The target is mycothiol acetyltransferase from Actinomycetes.

Target sequence: MTGRPERSRPPERPEQSGISVIRRPGRDLSDRDGLAVLLTAYPLQTQAEKGEAVADAGGLPERYRAEILDPGTAFATDVVLLALRGDAPVGCLVVTAPVDGRSEIKRLWTDPALRGLGIASSLVGAALAHAAESGLSTVRLSVWNWRTGAIALYERLGFTVTDPWDERDRLVYLQSTVSPAGRGPEQE

Starting minibinder sequence: DEELRELLEKYSGAEFSEEQFRIFKIFYELFREKYEKNGKEFTFEEFFRTNQRAILASLEIADAQ

The predicted pose of the binder on its target:
Amino acid sequence: MTGRPERSRPPERPEQSGISVIRRPGRDLSDRDGLAVLLTAYPLQTQAEKGEAVADAGGLPERYRAEILDPGTAFATDVVLLALRGDAPVGCLVVTAPVDGRSEIKRLWTDPALRGLGIASSLVGAALAHAAESGLSTVRLSVWNWRTGAIALYERLGFTVTDPWDERDRLVYLQSTVSPAGRGPEQE
Amino acid sequence: DEELRELLEKYSGAEFSEEQFRIFKIFYELFREKYEKNGKEFTFEEFFRTNQRAILASLEIADAQ
């Protein structure tokens, strides 16, 4: 036959390293998503980079503990993106619910053993696609100023440095103007 | 700590580096808190079964280095 479509995963595409990105509304998260391990690794790395390394669960700041313990409640109005290699979770980020047409990306983490596979780029690209599909005008983020690779990635993806919107030290603030999904070139 | 490391290595079939163990120890402690906060019985078997893909994927990735 005849009209049966071919599989959509040809093994020879170079950018198909077995990485896929899935979207989870925060209220739909479960323990079996594997997200909690990634959410644990993120703040441990962040706190160590700040010189405030954490030795046990009691030493994690409360907001991180709440997110790990109950991500469905913590991100209930947000969308979580998971990067999978096969079915193994290897990266994540969170896109916040919009306020005045604007969302924030936070908690971007990828397994450091998998650098160079485009995982972070795929996650951020999916976040921008999600924002466009949702009719957002702006996506913004802050990133520690020593994370120069992440800053370069965001700039390659169209983010630009902006003025700060809070009082925290050692952050670079960036934003991107989002083109809505379905708009063709005639809209620009 | 030593008992948890032994269980992790037994069920996974692999040794954990000190950094891996630190991450999984903290994660185990938080997972236990979640179950206890909700009045649920918590066992290592439930922890491992629920998180098996993430745990084994982390070990497989480390071996590939």

All structures and binding outcomes here are computed predictions, not laboratory measurements.

## Position 34

The binder's Lys34 forms a salt bridge with target Asp31 and touches Leu69. What does tryptophan in place of Lys34 do?

Result: The variant ranks about level with the start, which remains the current lead. The binder shifts, and tryptophan rests against both target residues, suggesting that the salt bridge is dispensable.

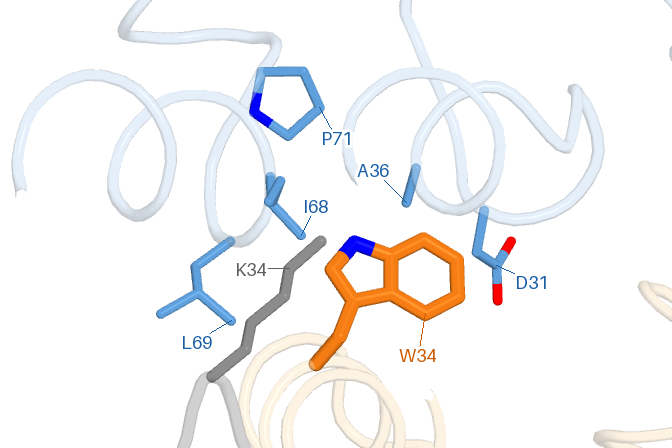
Tryptophan (orange) in place of Lys34 (gray), with target residues in blue, including Asp31 and Leu69. Here and below, any dashes link polar atoms that lie close in one sampled model; a bond that most other predictions lack is treated as absent in the text.

## Positions 26, 34 and 54

Binder Ile26 contacts target Thr40, Leu44, Asp56 and Ala57, while binder Ala54 meets target Gly34 and Val37. How does the binder fare with tyrosine in place of Ile26, arginine in place of Lys34 and tryptophan in place of Ala54?

Result: It ranks far lower, with no reliable placement on the target. Crowding by the larger rings is one possible cause.

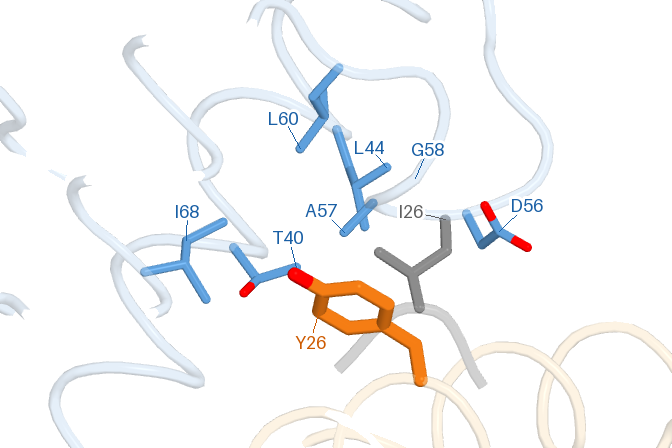
Tyrosine in place of Ile26, near target Thr40, Leu44 and Asp56.

## Position 26

What about tyrosine in place of Ile26 alone, facing that same patch?

Result: The change is predicted to impair binding, and the binder's position is uncertain. The patch may fit isoleucine better than a long aromatic side chain.

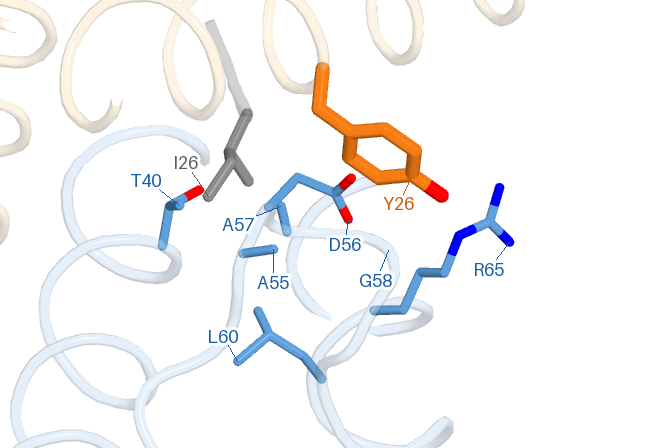
Tyrosine in place of Ile26, near target Thr40, Asp56 and Ala57.

## Positions 16 and 31

Binder Phe16, in a loop, has no lasting target contact, and Phe31 lies against target Asp31. What follows from valine in place of Phe16 and leucine in place of Phe31?

Result: Predicted binding is essentially unchanged, and neither change is kept. The binder shifts and its Leu31 grazes target Leu69. Neither ring appears essential.

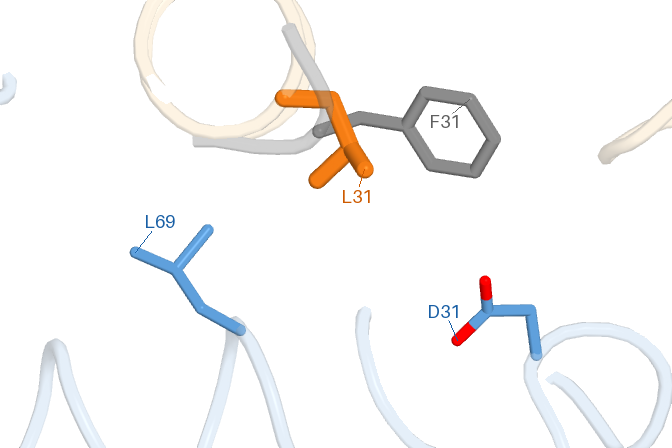
Leucine in place of Phe31, near target Asp31 and Leu69.

## Positions 27, 30 and 61

Binder Phe27 touches target Ala36 and Val37; Leu30 touches target Ala57, Arg65 and Ile68; and Ile61 touches target Val90, Asp111 and Leu114. What happens with proline in place of Phe27, lysine in place of Leu30 and valine in place of Ile61?

Result: The variant is far less likely to bind, by the model, and yields no dependable complex. Proline may disrupt the binder's second helix, and lysine may bury a charge.

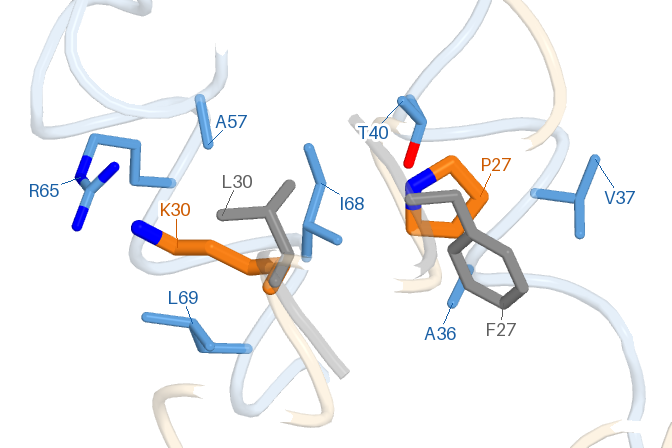
Proline in place of Phe27 and lysine in place of Leu30, overlaid on the earlier pose near target Val37 and Arg65.

## Positions 26, 28 and 61

Unlike Ile26 and Ile61, the binder's Tyr28 makes no steady contact. How do alanine in place of Ile26, proline in place of Tyr28 and serine in place of Ile61 compare with the current lead?

Result: Together they are computed to be strongly unfavorable, leaving the binding arrangement unresolved. Lost nonpolar packing and a proline within a helix could both contribute.

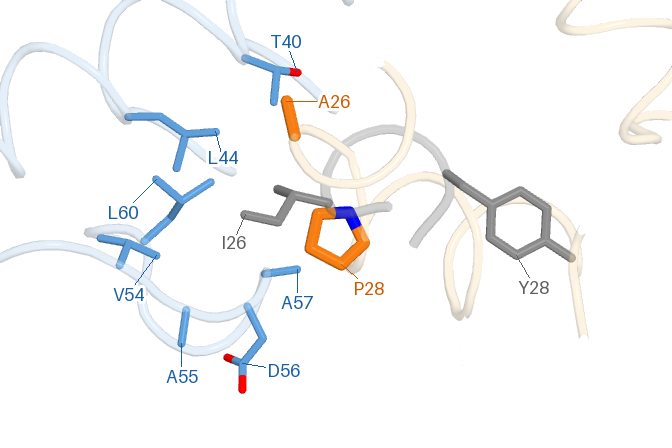
Alanine in place of Ile26 and proline in place of Tyr28, overlaid on the earlier pose near target Thr40 and Leu44.

## Positions 30, 33 and 53

Binder Leu30 leans on target Arg65, with which binder Glu33 forms a salt bridge; binder Arg53 touches target Asp87. What comes of glutamate in place of Leu30, aspartate in place of Glu33 and asparagine in place of Arg53?

Result: These changes are expected to reduce affinity greatly. No contacts can be trusted, but glutamate may suit the partly nonpolar site poorly, and aspartate may fall short of target Arg65.

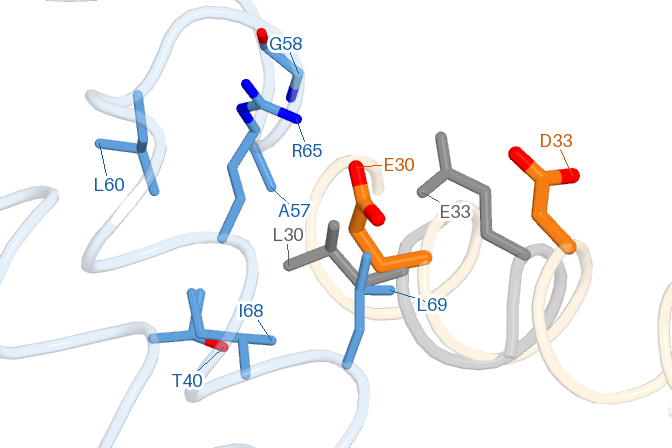
Glutamate in place of Leu30 and aspartate in place of Glu33, near target Arg65 and Ile68.

## Position 34 again

What if glycine in place of Lys34 removes the side chain that reaches target Asp31 and Leu69?

Result: The ranking hardly moves, and the current lead stays. Glycine only brushes target Leu69, while the binder shifts and its Arg22 hydrogen-bonds to the backbone of target Ala55. Such readjustment may offset the loss.

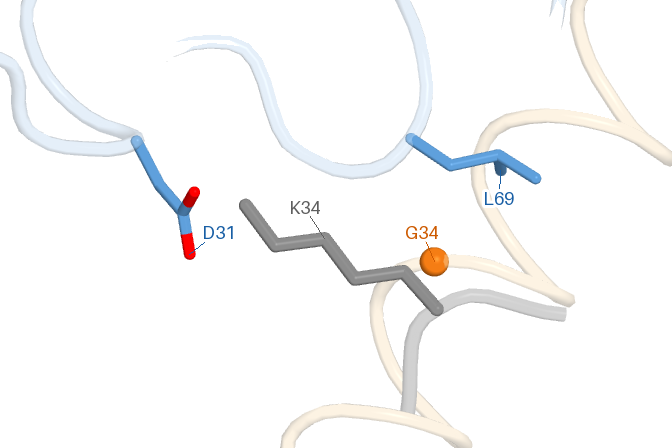
Glycine in place of Lys34, near target Asp31 and Leu69.

## Positions 34 and 54

How does the binder respond to histidine in place of Lys34, beside target Asp31, and leucine in place of Ala54, against target Gly34 and Val37?

Result: It ranks lower and cannot be placed with confidence. Since position 34 tolerates very different residues, leucine's bulk is the likelier cause.

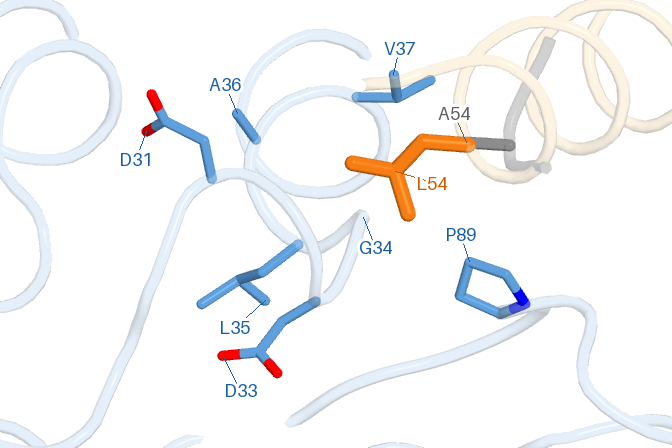
Leucine in place of Ala54, overlaid on the earlier pose near target Gly34 and Val37.

## Positions 30, 54 and 65

Binder Leu30 meets target Ile68, Ala54 meets target Val37, and the terminal Gln65 meets target Ala113. What is the effect of tyrosine in place of Leu30, arginine in place of Ala54 and asparagine in place of Gln65?

Result: Binding is predicted to be severely impaired, with no clear docking position. Larger side chains at 30 and 54 may hold the helices off the target.

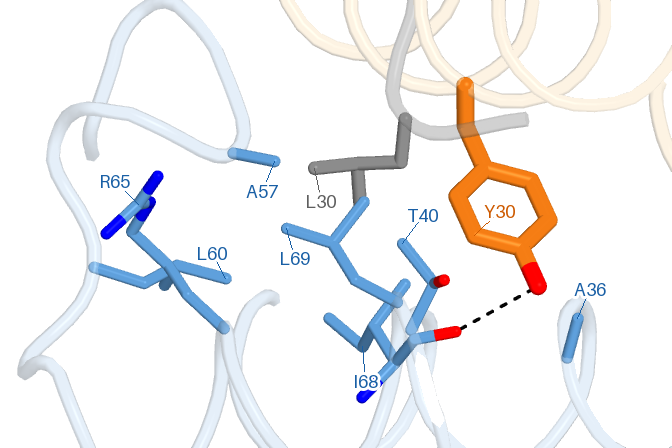
Tyrosine in place of Leu30, near target Ala57, Arg65 and Ile68.

## Position 35

Binder Tyr35, in the second helix, only skims target Asp31. Does arginine in place of Tyr35 matter?

Result: The variant ranks higher and becomes the current lead. Arginine makes no steady contact, so contacts do not explain the gain, though attraction to nearby acidic target residues is possible.

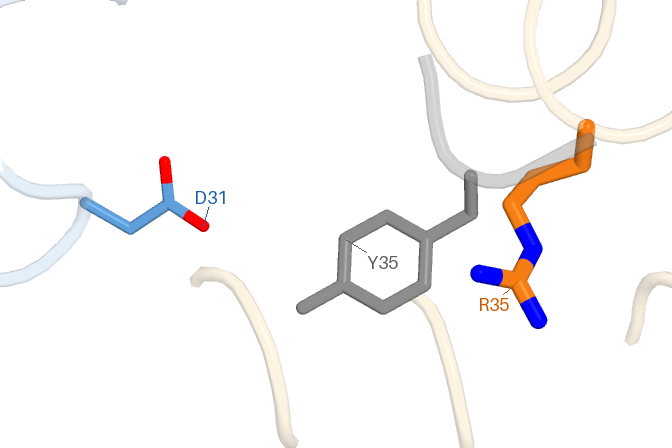
Arginine in place of Tyr35, near target Asp31.

## Positions 22 and 54

Binder Arg22 lightly touches target Leu44 and Val54, and binder Ala54 rests on target Val37. Where do tryptophan in place of Arg22 and leucine in place of Ala54 leave the design?

Result: It ranks far lower, without a reliable pose. Crowding at position 54 is again plausible, although tryptophan may contribute.

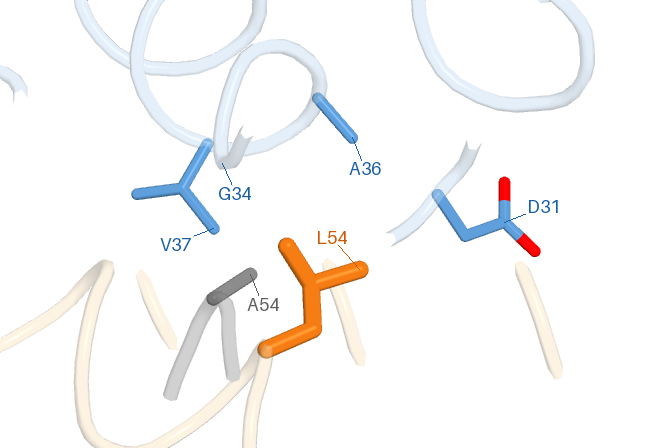
Leucine in place of Ala54, near target Gly34 and Val37.

## Positions 30 and 50

Binder Leu30 now contacts target Ala57, Arg65, Ile68 and Leu69, while binder Thr50 grazes target Asp31. What do glycine in place of Leu30 and arginine in place of Thr50 do?

Result: Binding becomes much less likely, by the model, and no convincing complex emerges. Glycine probably forfeits leucine's packing and may loosen the helix.

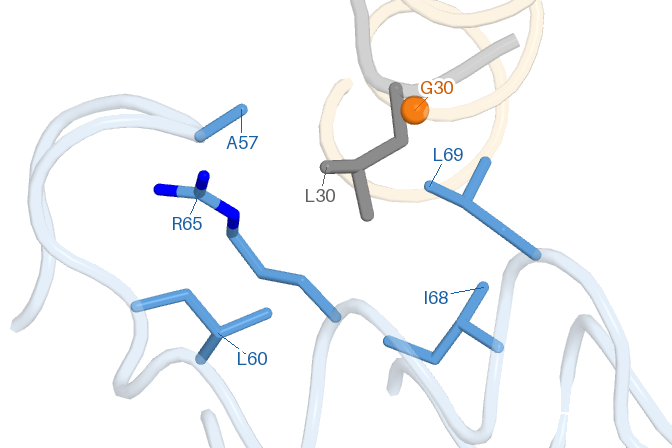
Glycine in place of Leu30, overlaid on the earlier pose near target Arg65 and Ile68.

## Positions 27, 58 and 60

Binder Phe27 covers target Ala36, Val37, Thr40 and Ile68, whereas Ser58 and Glu60, in the binder's third helix, lack steady contacts. What happens with isoleucine in place of Phe27, alanine in place of Ser58 and glycine in place of Glu60?

Result: The combination is computed to be favorable and is carried forward. Ile27 retains target Val37 and Thr40, Ala58 and Gly60 make glancing contacts, and binder Phe31 gains target Ala36 and Val37. Smaller residues may let the helices settle differently, but no single change can be credited.

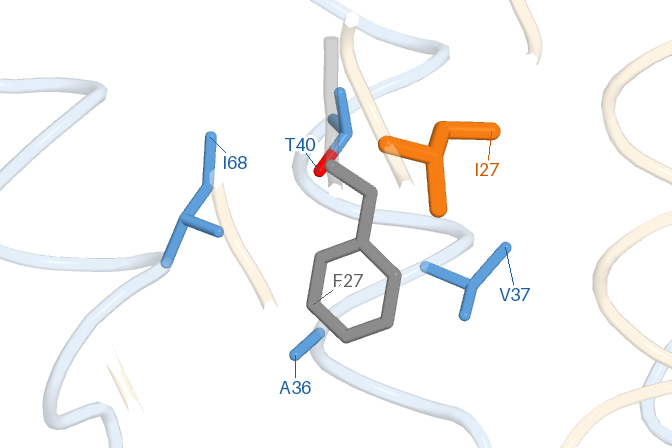
Isoleucine in place of Phe27, near target Val37 and Thr40.

## Position 57

The binder's own Ala57 now sits against target Asp111. How does glycine in place of Ala57 fare?

Result: It is expected to enhance affinity greatly and joins the current lead. Glycine skims target Trp109, Asp111 and Pro112. Binder Ile61 gains target Ala41 and Gln45, and binder Lys40 forms a salt bridge with target Asp31. Losing the methyl group may let the third helix seat better.

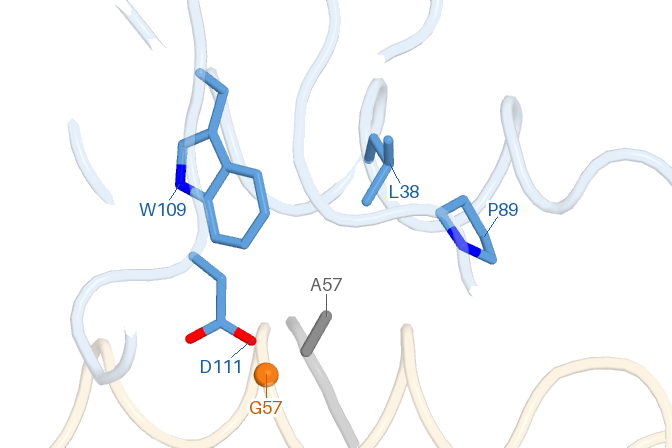
Glycine in place of binder Ala57, near target Trp109 and Asp111.

## Positions 23 and 31

Binder Ile23 just reaches target Leu44, and Phe31 lies on target Ala36 and Val37. What about leucine in place of both Ile23 and Phe31?

Result: The pair is predicted to improve binding and is kept. Leu23 settles against target Leu44, and Leu31 adds target Asp33. Binder Lys34 trades its salt bridge with target Asp31 for one with Asp33, which binder Arg35 also engages. Better fit and rearranged charge pairs may both help.

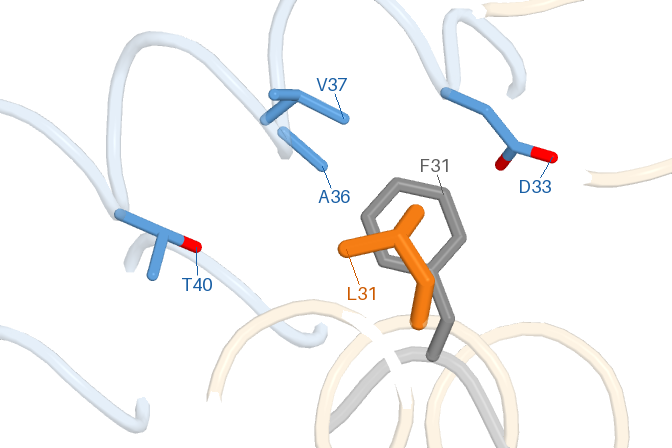
Leucine in place of Phe31, near target Asp33, Ala36 and Val37.

## Position 61

Binder Ile61 presses against target Ala41 and Gln45. What does serine in place of Ile61 do alone?

Result: The variant ranks lower and is set aside. Serine makes only faint contact with target Gln45, Trp109 and Pro112, and the salt bridges to target Asp33 disappear. A small polar residue probably cannot replace isoleucine's packing.

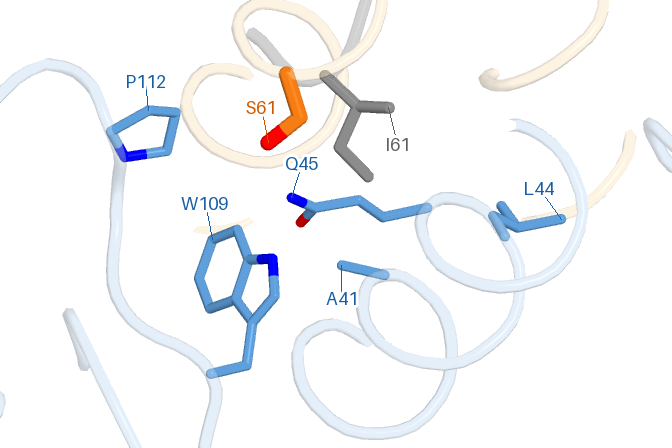
Serine in place of Ile61, near target Ala41 and Gln45.

## What the predictions favor

The best design carries Leu23, Ile27, Leu31, Arg35, Gly57, Ala58 and Gly60, and ranks far higher than the start.

Final sequence: DEELRELLEKYSGAEFSEEQFRLFKIIYELLREKREKNGKEFTFEEFFRTNQRAILGALGIADAQ

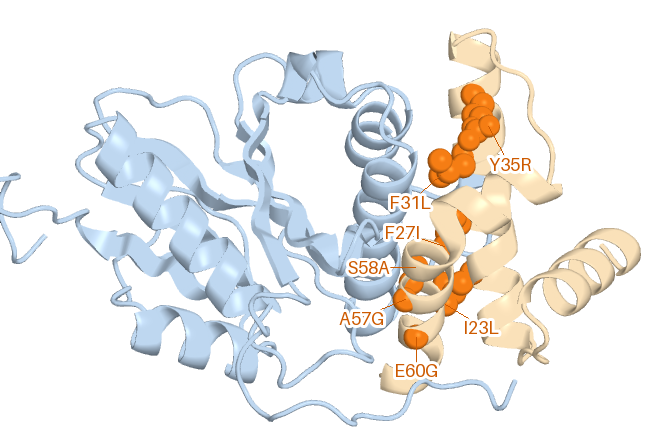
The final complex, with the target pale blue, the binder pale orange and the changed side chains as orange spheres.

The predictions favor aliphatic side chains at binder positions 23, 26, 27, 30 and 31, covering target Val37, Thr40, Leu44, Ala57 and Ile68. Complementary charges border this strip: binder Glu33 pairs with target Arg65, Lys34 and Arg35 with target Asp33, and Lys40 with target Asp31, although Lys34 is replaceable in the starting design. On the third helix, they favor alanine at 54, glycine at 57 and a substantial nonpolar residue at 61.

They disfavor tyrosine at 26 and serine at 61. Prolines in the second helix, replacements for Leu30 and bulky residues at 54 also look best avoided, though that evidence comes only from combined changes.